Q: How does a binder cover a site where greasy helix side chains flank a strand whose backbone needs hydrogen-bond partners? That is the problem posed by this DUF2399 domain-containing protein from an unclassified Nocardia.

The target: MMQARADLGLISHLTLAELTVAPHELVPATTIVSGCENPQVLQRIAESGIDRPAVCFSENPSSSGQLLAERVRLRYHGDFDWPGVAITGRLIAVGAEPWRMGAEDYLRAVSVGIPRIPLSGRPVATPWEPGLQQEMERVGQAVHEESVMDDLLGELWDRT

The starting 88-residue minibinder: SFNGIYIYVSKKNPQQQLYAVKFLLELVSVEDVSKDELKQMLEKANQFLEFLEKAAKENANDKKVAKIYKKAKKEAKKLIKVLKKKLQ

Folding the sequences together gives this model.
Amino acid sequence: MMQARADLGLISHLTLAELTVAPHELVPATTIVSGCENPQVLQRIAESGIDRPAVCFSENPSSSGQLLAERVRLRYHGDFDWPGVAITGRLIAVGAEPWRMGAEDYLRAVSVGIPRIPLSGRPVATPWEPGLQQEMERVGQAVHEESVMDDLLGELWDRT
Amino acid sequence: SFNGIYIYVSKKNPQQQLYAVKFLLELVSVEDVSKDELKQMLEKANQFLEFLEKAAKENANDKKVAKIYKKAKKEAKKLIKVLKKKLQ
């Protein structure tokens, strides 16, 4: 839910034409926007009131992810399962950065005793870090984003 | 096809608010959005404009901030017009 805060909850789209009028006063190209897959993560971010922008792509992102990545430094965290890393790879291909989506992040989540969820489906390449695919196949567990939510929120508060 | 995007921006940051509105304007033009989604967006855009009007008054003494709120209000009004037209 969009929340300039919870009460404003905008869910929507922009036009490309409006971005050409005054680019200097929109958002500096170096602005970091944190993207997530699970709306609960965005809800927690909104409840925190942090002075950093965030977005949630509720399903399979399309033009919204590409448009955003062309304009800001979009970093993205999704589920550690084959659909989640596929989405991550597509966003990285259009200019996003992985956000705690490496093999070390995966293994740390597995090691702290989160609920064991069997990893299923056809393996997907993780070109930003091939070792992630390898470890996911070896361990055979999925890690859903809500299981690492506190780590994600902690990083938002510690960085700019 | 449209996939939902949820956006969080800080109440204290008018530049984030301006960008969010401009981003939403662009996105609405390139995606097919259901009538129910358009109605929800319009309700939220109206609420957001009310917030911007209040915030602009509260910050009228800061010229840099006031300029940003003026732009954000202008863009929010554009978004509302686009949403109403798509609902026709």

A: The starting design pairs its strand with the target's and lays its first helix against several target leucines. Every structure and outcome here is computed, and no binder has been made or tested. Each variant is compared with the parent sequence, the best binder so far.

Q: Does Q16Y+Y19W help or hurt?

A: It helps predicted binding and becomes the parent sequence. On the binder's first helix, Tyr16 trades glutamine's hydrogen bonds to target Asp51 for packing against Val27 and Thr31. Binder Trp19 leaves target Arg71 and reaches Val33 and Leu68. The larger side chains plausibly bury more nonpolar surface, though neither earns separate credit.

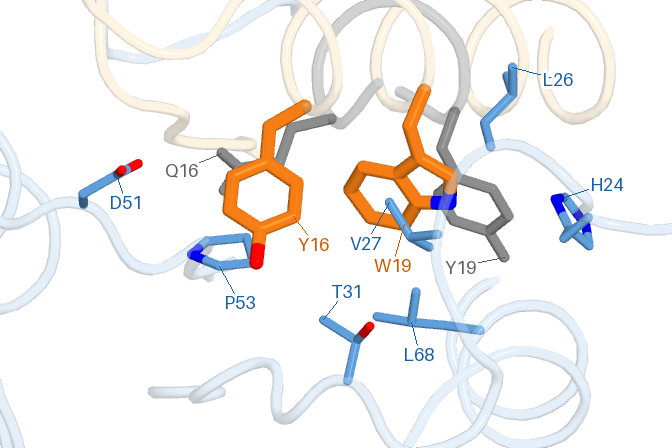
Q16Y+Y19W near target Val27, Thr31, Asp51 and Leu68, with old side chains gray, new ones orange and target residues blue. These views use one predicted model apiece and draw its polar contacts as dashes; the text counts only contacts that most of the models share.

Q: Tighter or looser binding after K22I+L25M?

A: Neither, really, in the prediction, so the parent sequence stays. Binder Ile22 adds target Val21 and Pro23 to lysine's contact with Leu26, while binder Met25 only grazes target Leu19. The extra nonpolar contact brings no evident gain.

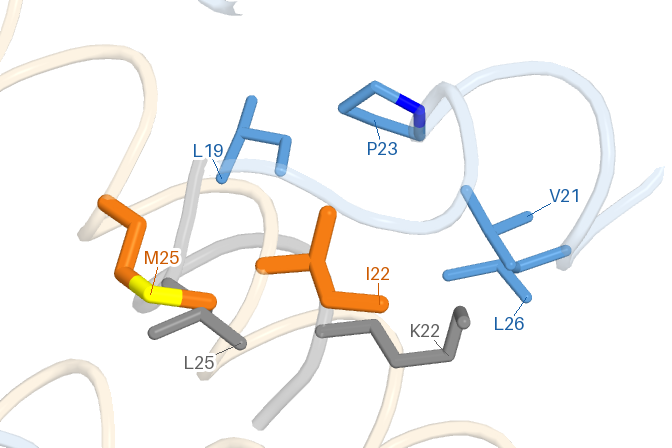
K22I+L25M near target Leu19, Val21, Pro23 and Leu26.

Q: How does N13Y+L18V rank against the parent sequence?

A: The parent sequence is predicted to bind more strongly. Binder Tyr13 still hydrogen-bonds to target Asp51, and binder Val18 still meets target Leu26. The cost may come from a shifted pose, which separates binder Gln15 from target Leu26's backbone and binder Tyr16 from target Thr31.

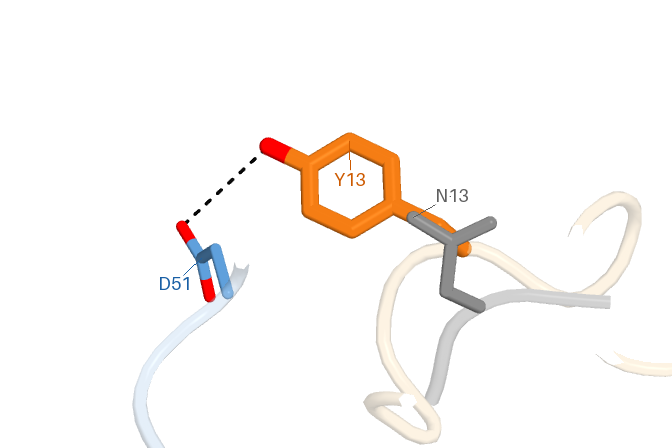
N13Y beside target Asp51.

Q: Does E26Y+V30A undermine what the parent sequence does well?

A: Yes, predicted binding weakens. Binder Tyr26 still lies against target Leu19, but a neutral ring cannot replace glutamate's salt bridge to target Arg71. That is the likely cost, since binder position 30 makes no steady contact either way.

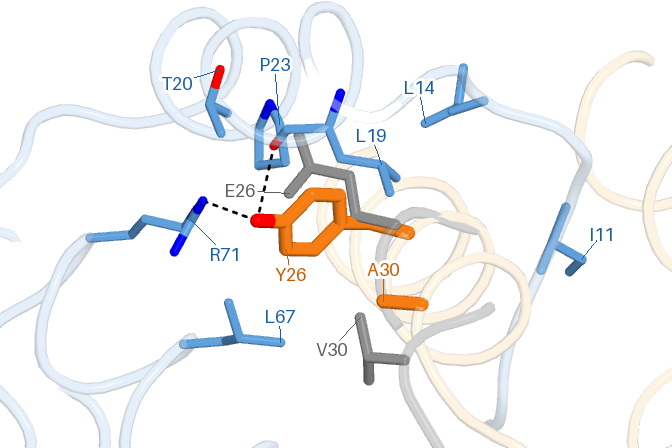
E26Y+V30A with target Leu19, Leu67 and Arg71.

Q: Is S29K+E31D a help or a hindrance?

A: Neither, by prediction. These binder loop positions merely brush target His13 and Ser64 beforehand and have no steady partner afterward, so there is probably little to lose.

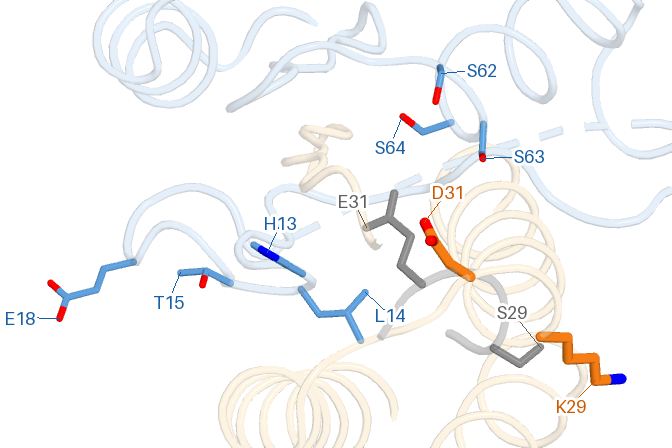
S29K+E31D near target His13 and Ser64.

Q: Is binding tighter or looser with Y8S+F23Y?

A: Looser, as modelled. On the binder's strand, Tyr8 nestles among target Leu42, Ile45, Ala46, Ile50 and Ala54 and hydrogen-bonds to Ile50's backbone. Serine retains only the Leu42 contact and the backbone pairing with Ala54. Emptying that pocket probably hurts, although binder Tyr23 also changes contacts, exchanging target Arg71 for a hydrogen bond to Ser64's backbone.

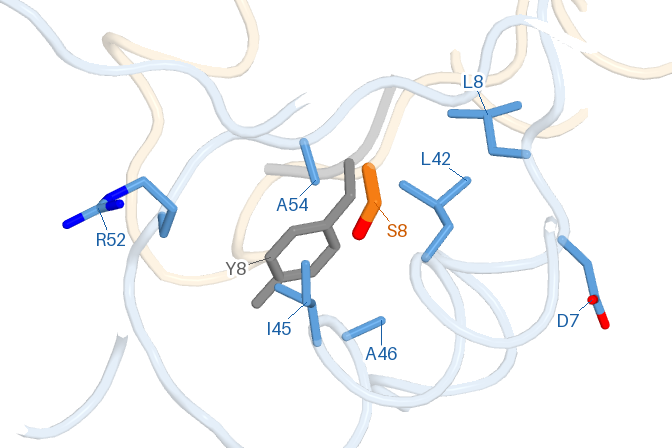
Y8S with target Leu42, Ile45, Ala46 and Ala54.

Q: Which binds more strongly, Y6Q+E31F or the parent sequence?

A: The variant is predicted stronger and is carried forward. Binder Gln6 gives up tyrosine's packing against target Cys56 but keeps their backbone hydrogen bond, which needs no ring. Binder Phe31 rests against target Asp7 and Ser63, where glutamate only skims Ser64. This added loop packing may contribute, but the edits are not separated.

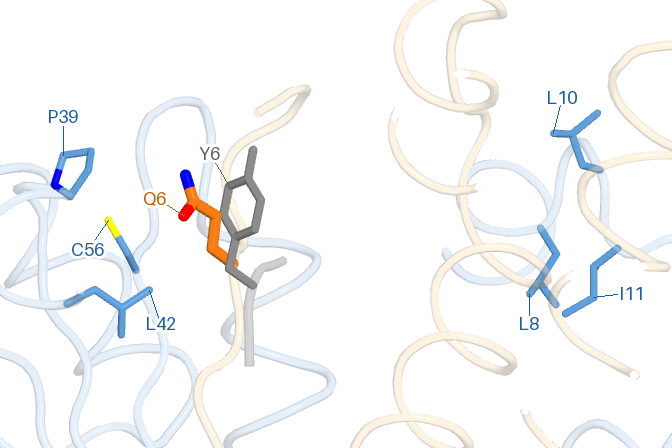
Y6Q near target Leu42 and Cys56.

Q: Does L18I+K86V undercut the parent sequence?

A: Yes, predicted binding is far weaker. Binder residue 18 moves from target Leu26 to Pro23, binder Glu26 loses target Leu67, and binder position 86 stays out of contact. Isoleucine, like the earlier valine, branches near the backbone and may suit this helix poorly, but the contacts hardly explain so large a drop.

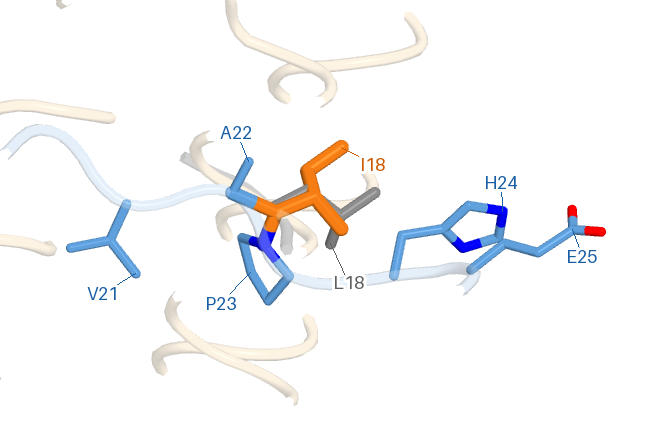
L18I near target Pro23, with the old binder laid onto the new pose.

Q: Does I7Y+N13L help or hurt?

A: It hurts predicted binding badly, leaving no reliable pose to inspect. In the parent sequence, binder Ile7 sits against target Val55 and binder Asn13 hydrogen-bonds to target Asp51. Tyrosine might crowd the paired strands, and leucine's side chain cannot hydrogen-bond.

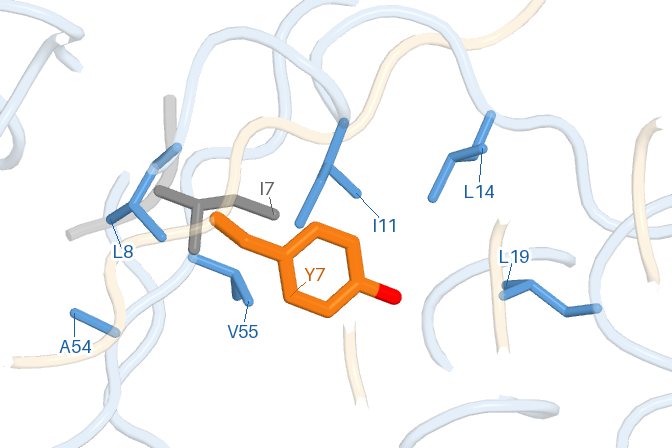
I7Y near target Ala54 and Val55.

Q: Tighter or looser after N13Q+E26W?

A: Far looser, by prediction, and the binder's placement is uncertain. Tryptophan removes the charge that pairs with target Arg71, while glutamine lengthens the side chain that meets target Asp51. Either could matter.

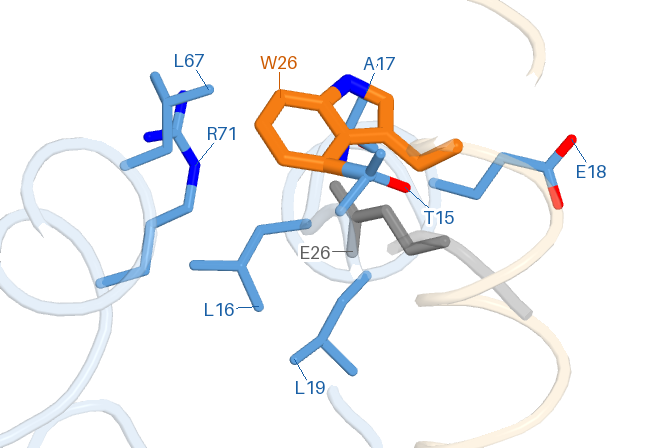
E26W near target Leu19, Leu67 and Arg71.

Q: Where does S10A+E26F rank beside the parent sequence?

A: Far below it in predicted binding, with no trustworthy pose. Alanine removes the hydroxyl of binder Ser10, which adjoins target Asp51. Suspicion falls more on binder position 26, where another aromatic replacement accompanies a loss.

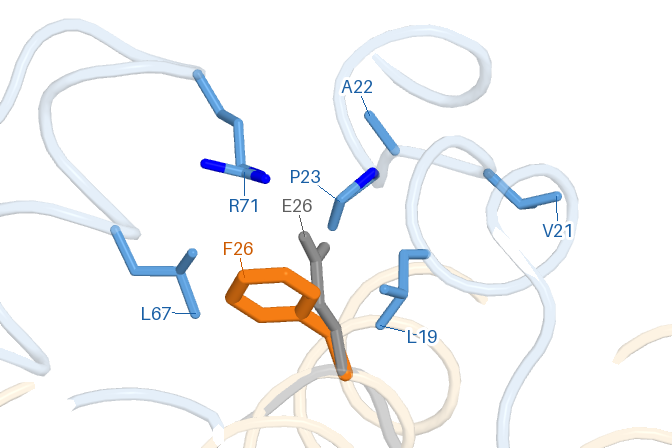
E26F near target Leu67 and Arg71, with the variant laid onto the earlier design's pose.

Q: Does W19F+F31M undermine the existing fit?

A: Yes, binding is expected to weaken. Binder Phe19 loses tryptophan's contact with target Val33 and meets Arg71 and Val72, much like the original tyrosine. Binder residue 31 moves from target Asp7 and Ser63 to Ser12 and His13. Shrinking one ring or removing the other could be responsible.

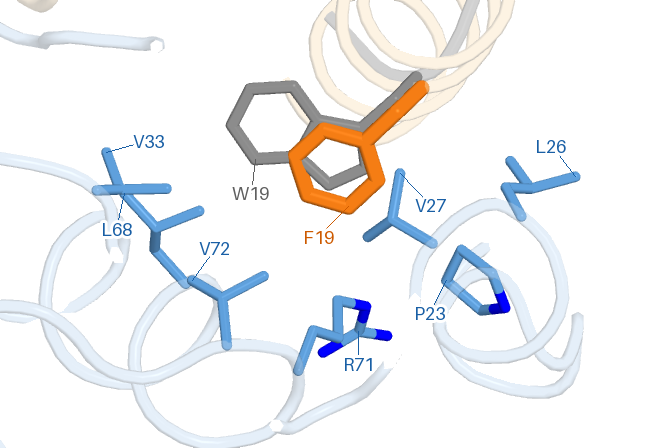
W19F among target Leu26, Val33, Leu68 and Val72.

Q: And I5M+K22A, help or harm?

A: Help, the predictions say, and this becomes the parent sequence. Binder Met5 keeps isoleucine's contacts with target Val55 and Phe57 and extends to Ser64. Binder Ala22 meets target Pro23 instead of Leu26, and binder Glu26 gains Pro23 too. Methionine's flexible reach, or a closer helix fit around alanine, may explain the gain.

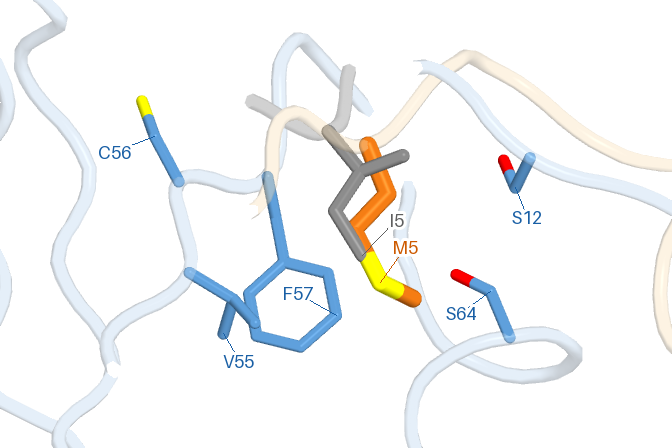
I5M with target Val55, Phe57 and Ser64.

Q: Does Y8F+K11L tighten or loosen binding?

A: It loosens it, as computed. Binder Phe8 keeps target Leu42, Ile45 and Ala46, but loses the hydrogen bond to Ile50's backbone and the packing against Ile50 and Ala54. Binder Leu11 gains target Ala4. Together with the serine variant, this suggests that tyrosine's hydroxyl helps seat the ring.

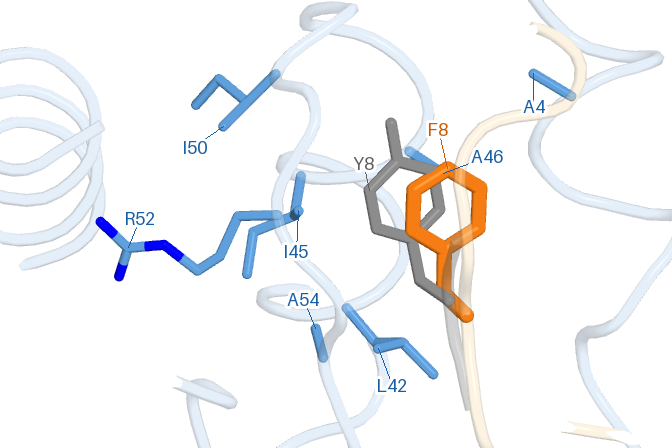
Y8F among target Leu42, Ile45, Ala46 and Ile50.

Q: Rank S29Q+E75V against the parent sequence: which is stronger?

A: Neither; predicted binding looks equivalent. Binder Gln29 loses serine's hydrogen bond to target Leu14's backbone, and binder position 75 only skims the target either way. That bond seems dispensable.

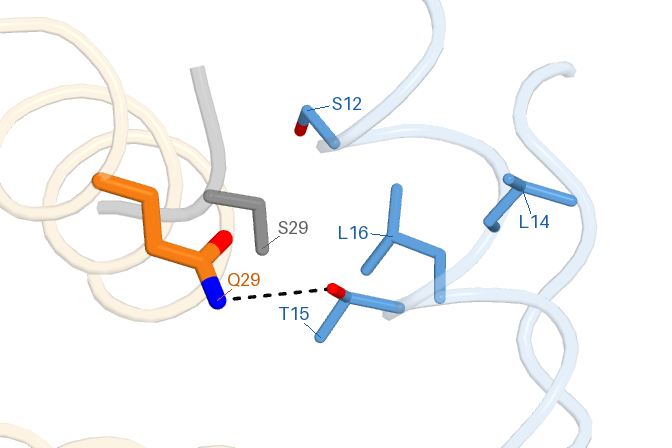
S29Q near target Ser12, Leu14 and Thr15.

Q: Does S10H+I68L undermine the parent sequence?

A: No, it keeps pace in the predictions, though it is not adopted. Binder His10 stays against target Asp51 and adds a hydrogen bond to Gly49's backbone, perhaps merely replacing one to water. Binder position 68 has no steady target contact.

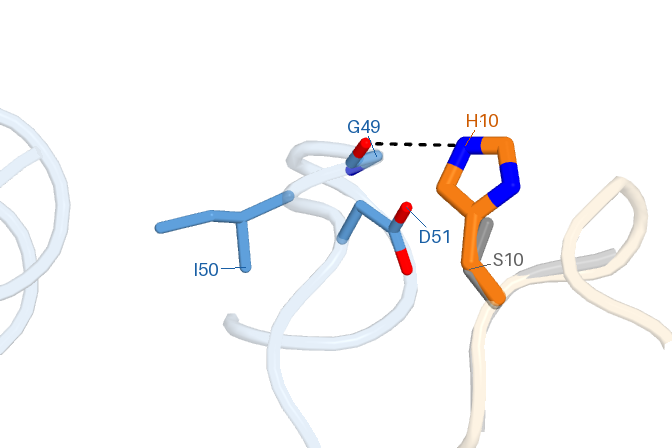
S10H beside target Gly49, Ile50 and Asp51.

Q: Does V33I+Q40K help or hurt?

A: Neither, as modelled, so the parent sequence stands. Neither binder position engages the target steadily, before or after.

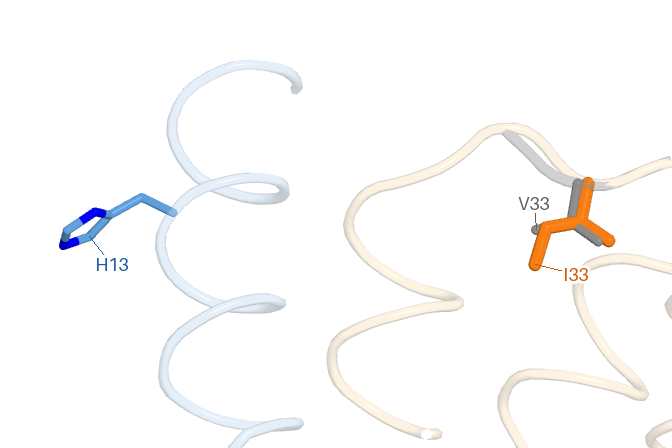
V33I with target His13.

Q: Which design comes out best overall?

A: The one carrying Q16Y+Y19W, Y6Q+E31F and I5M+K22A. It is predicted to bind far better than the start, with a confidently modelled interface.

Its sequence: SFNGMQIYVSKKNPQYQLWAVAFLLELVSVFDVSKDELKQMLEKANQFLEFLEKAAKENANDKKVAKIYKKAKKEAKKLIKVLKKKLQ

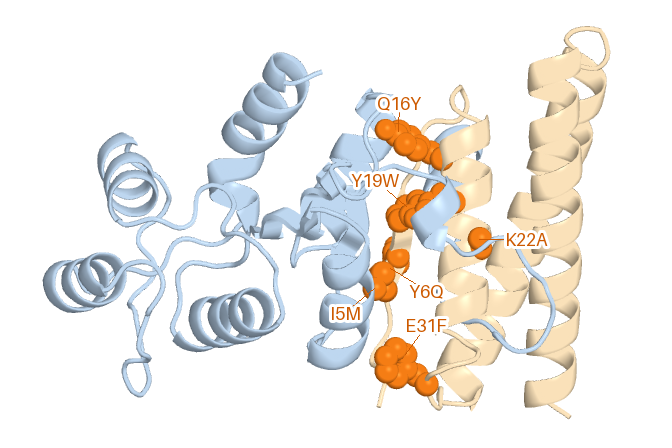
The final complex, with the target pale blue, the binder pale orange and side chains that differ from the start as orange spheres.

Q: What does this target want from a binder?

A: The predictions favor backbone pairing from binder positions 4, 6 and 8 to target Ser58, Cys56 and Ala54. Along that strand, they favor nonpolar Met5 and Ile7 on the binder, with its Tyr8 supplying both ring and hydroxyl.

On the binder's first helix, they favor aromatic Tyr16, Trp19 and Phe23 over the target's nonpolar patch around Val27 and Leu68, a small residue at binder position 22, and binder Glu26 opposite target Arg71. In the binder's loops, Phe31 adds packing and Asn13 hydrogen-bonds to target Asp51.

They disfavor aromatics at binder position 26, trimming its Tyr8, replacing its Asn13, and valine or isoleucine in place of its Leu18. Because the edits come in pairs, each single-position preference remains an inference.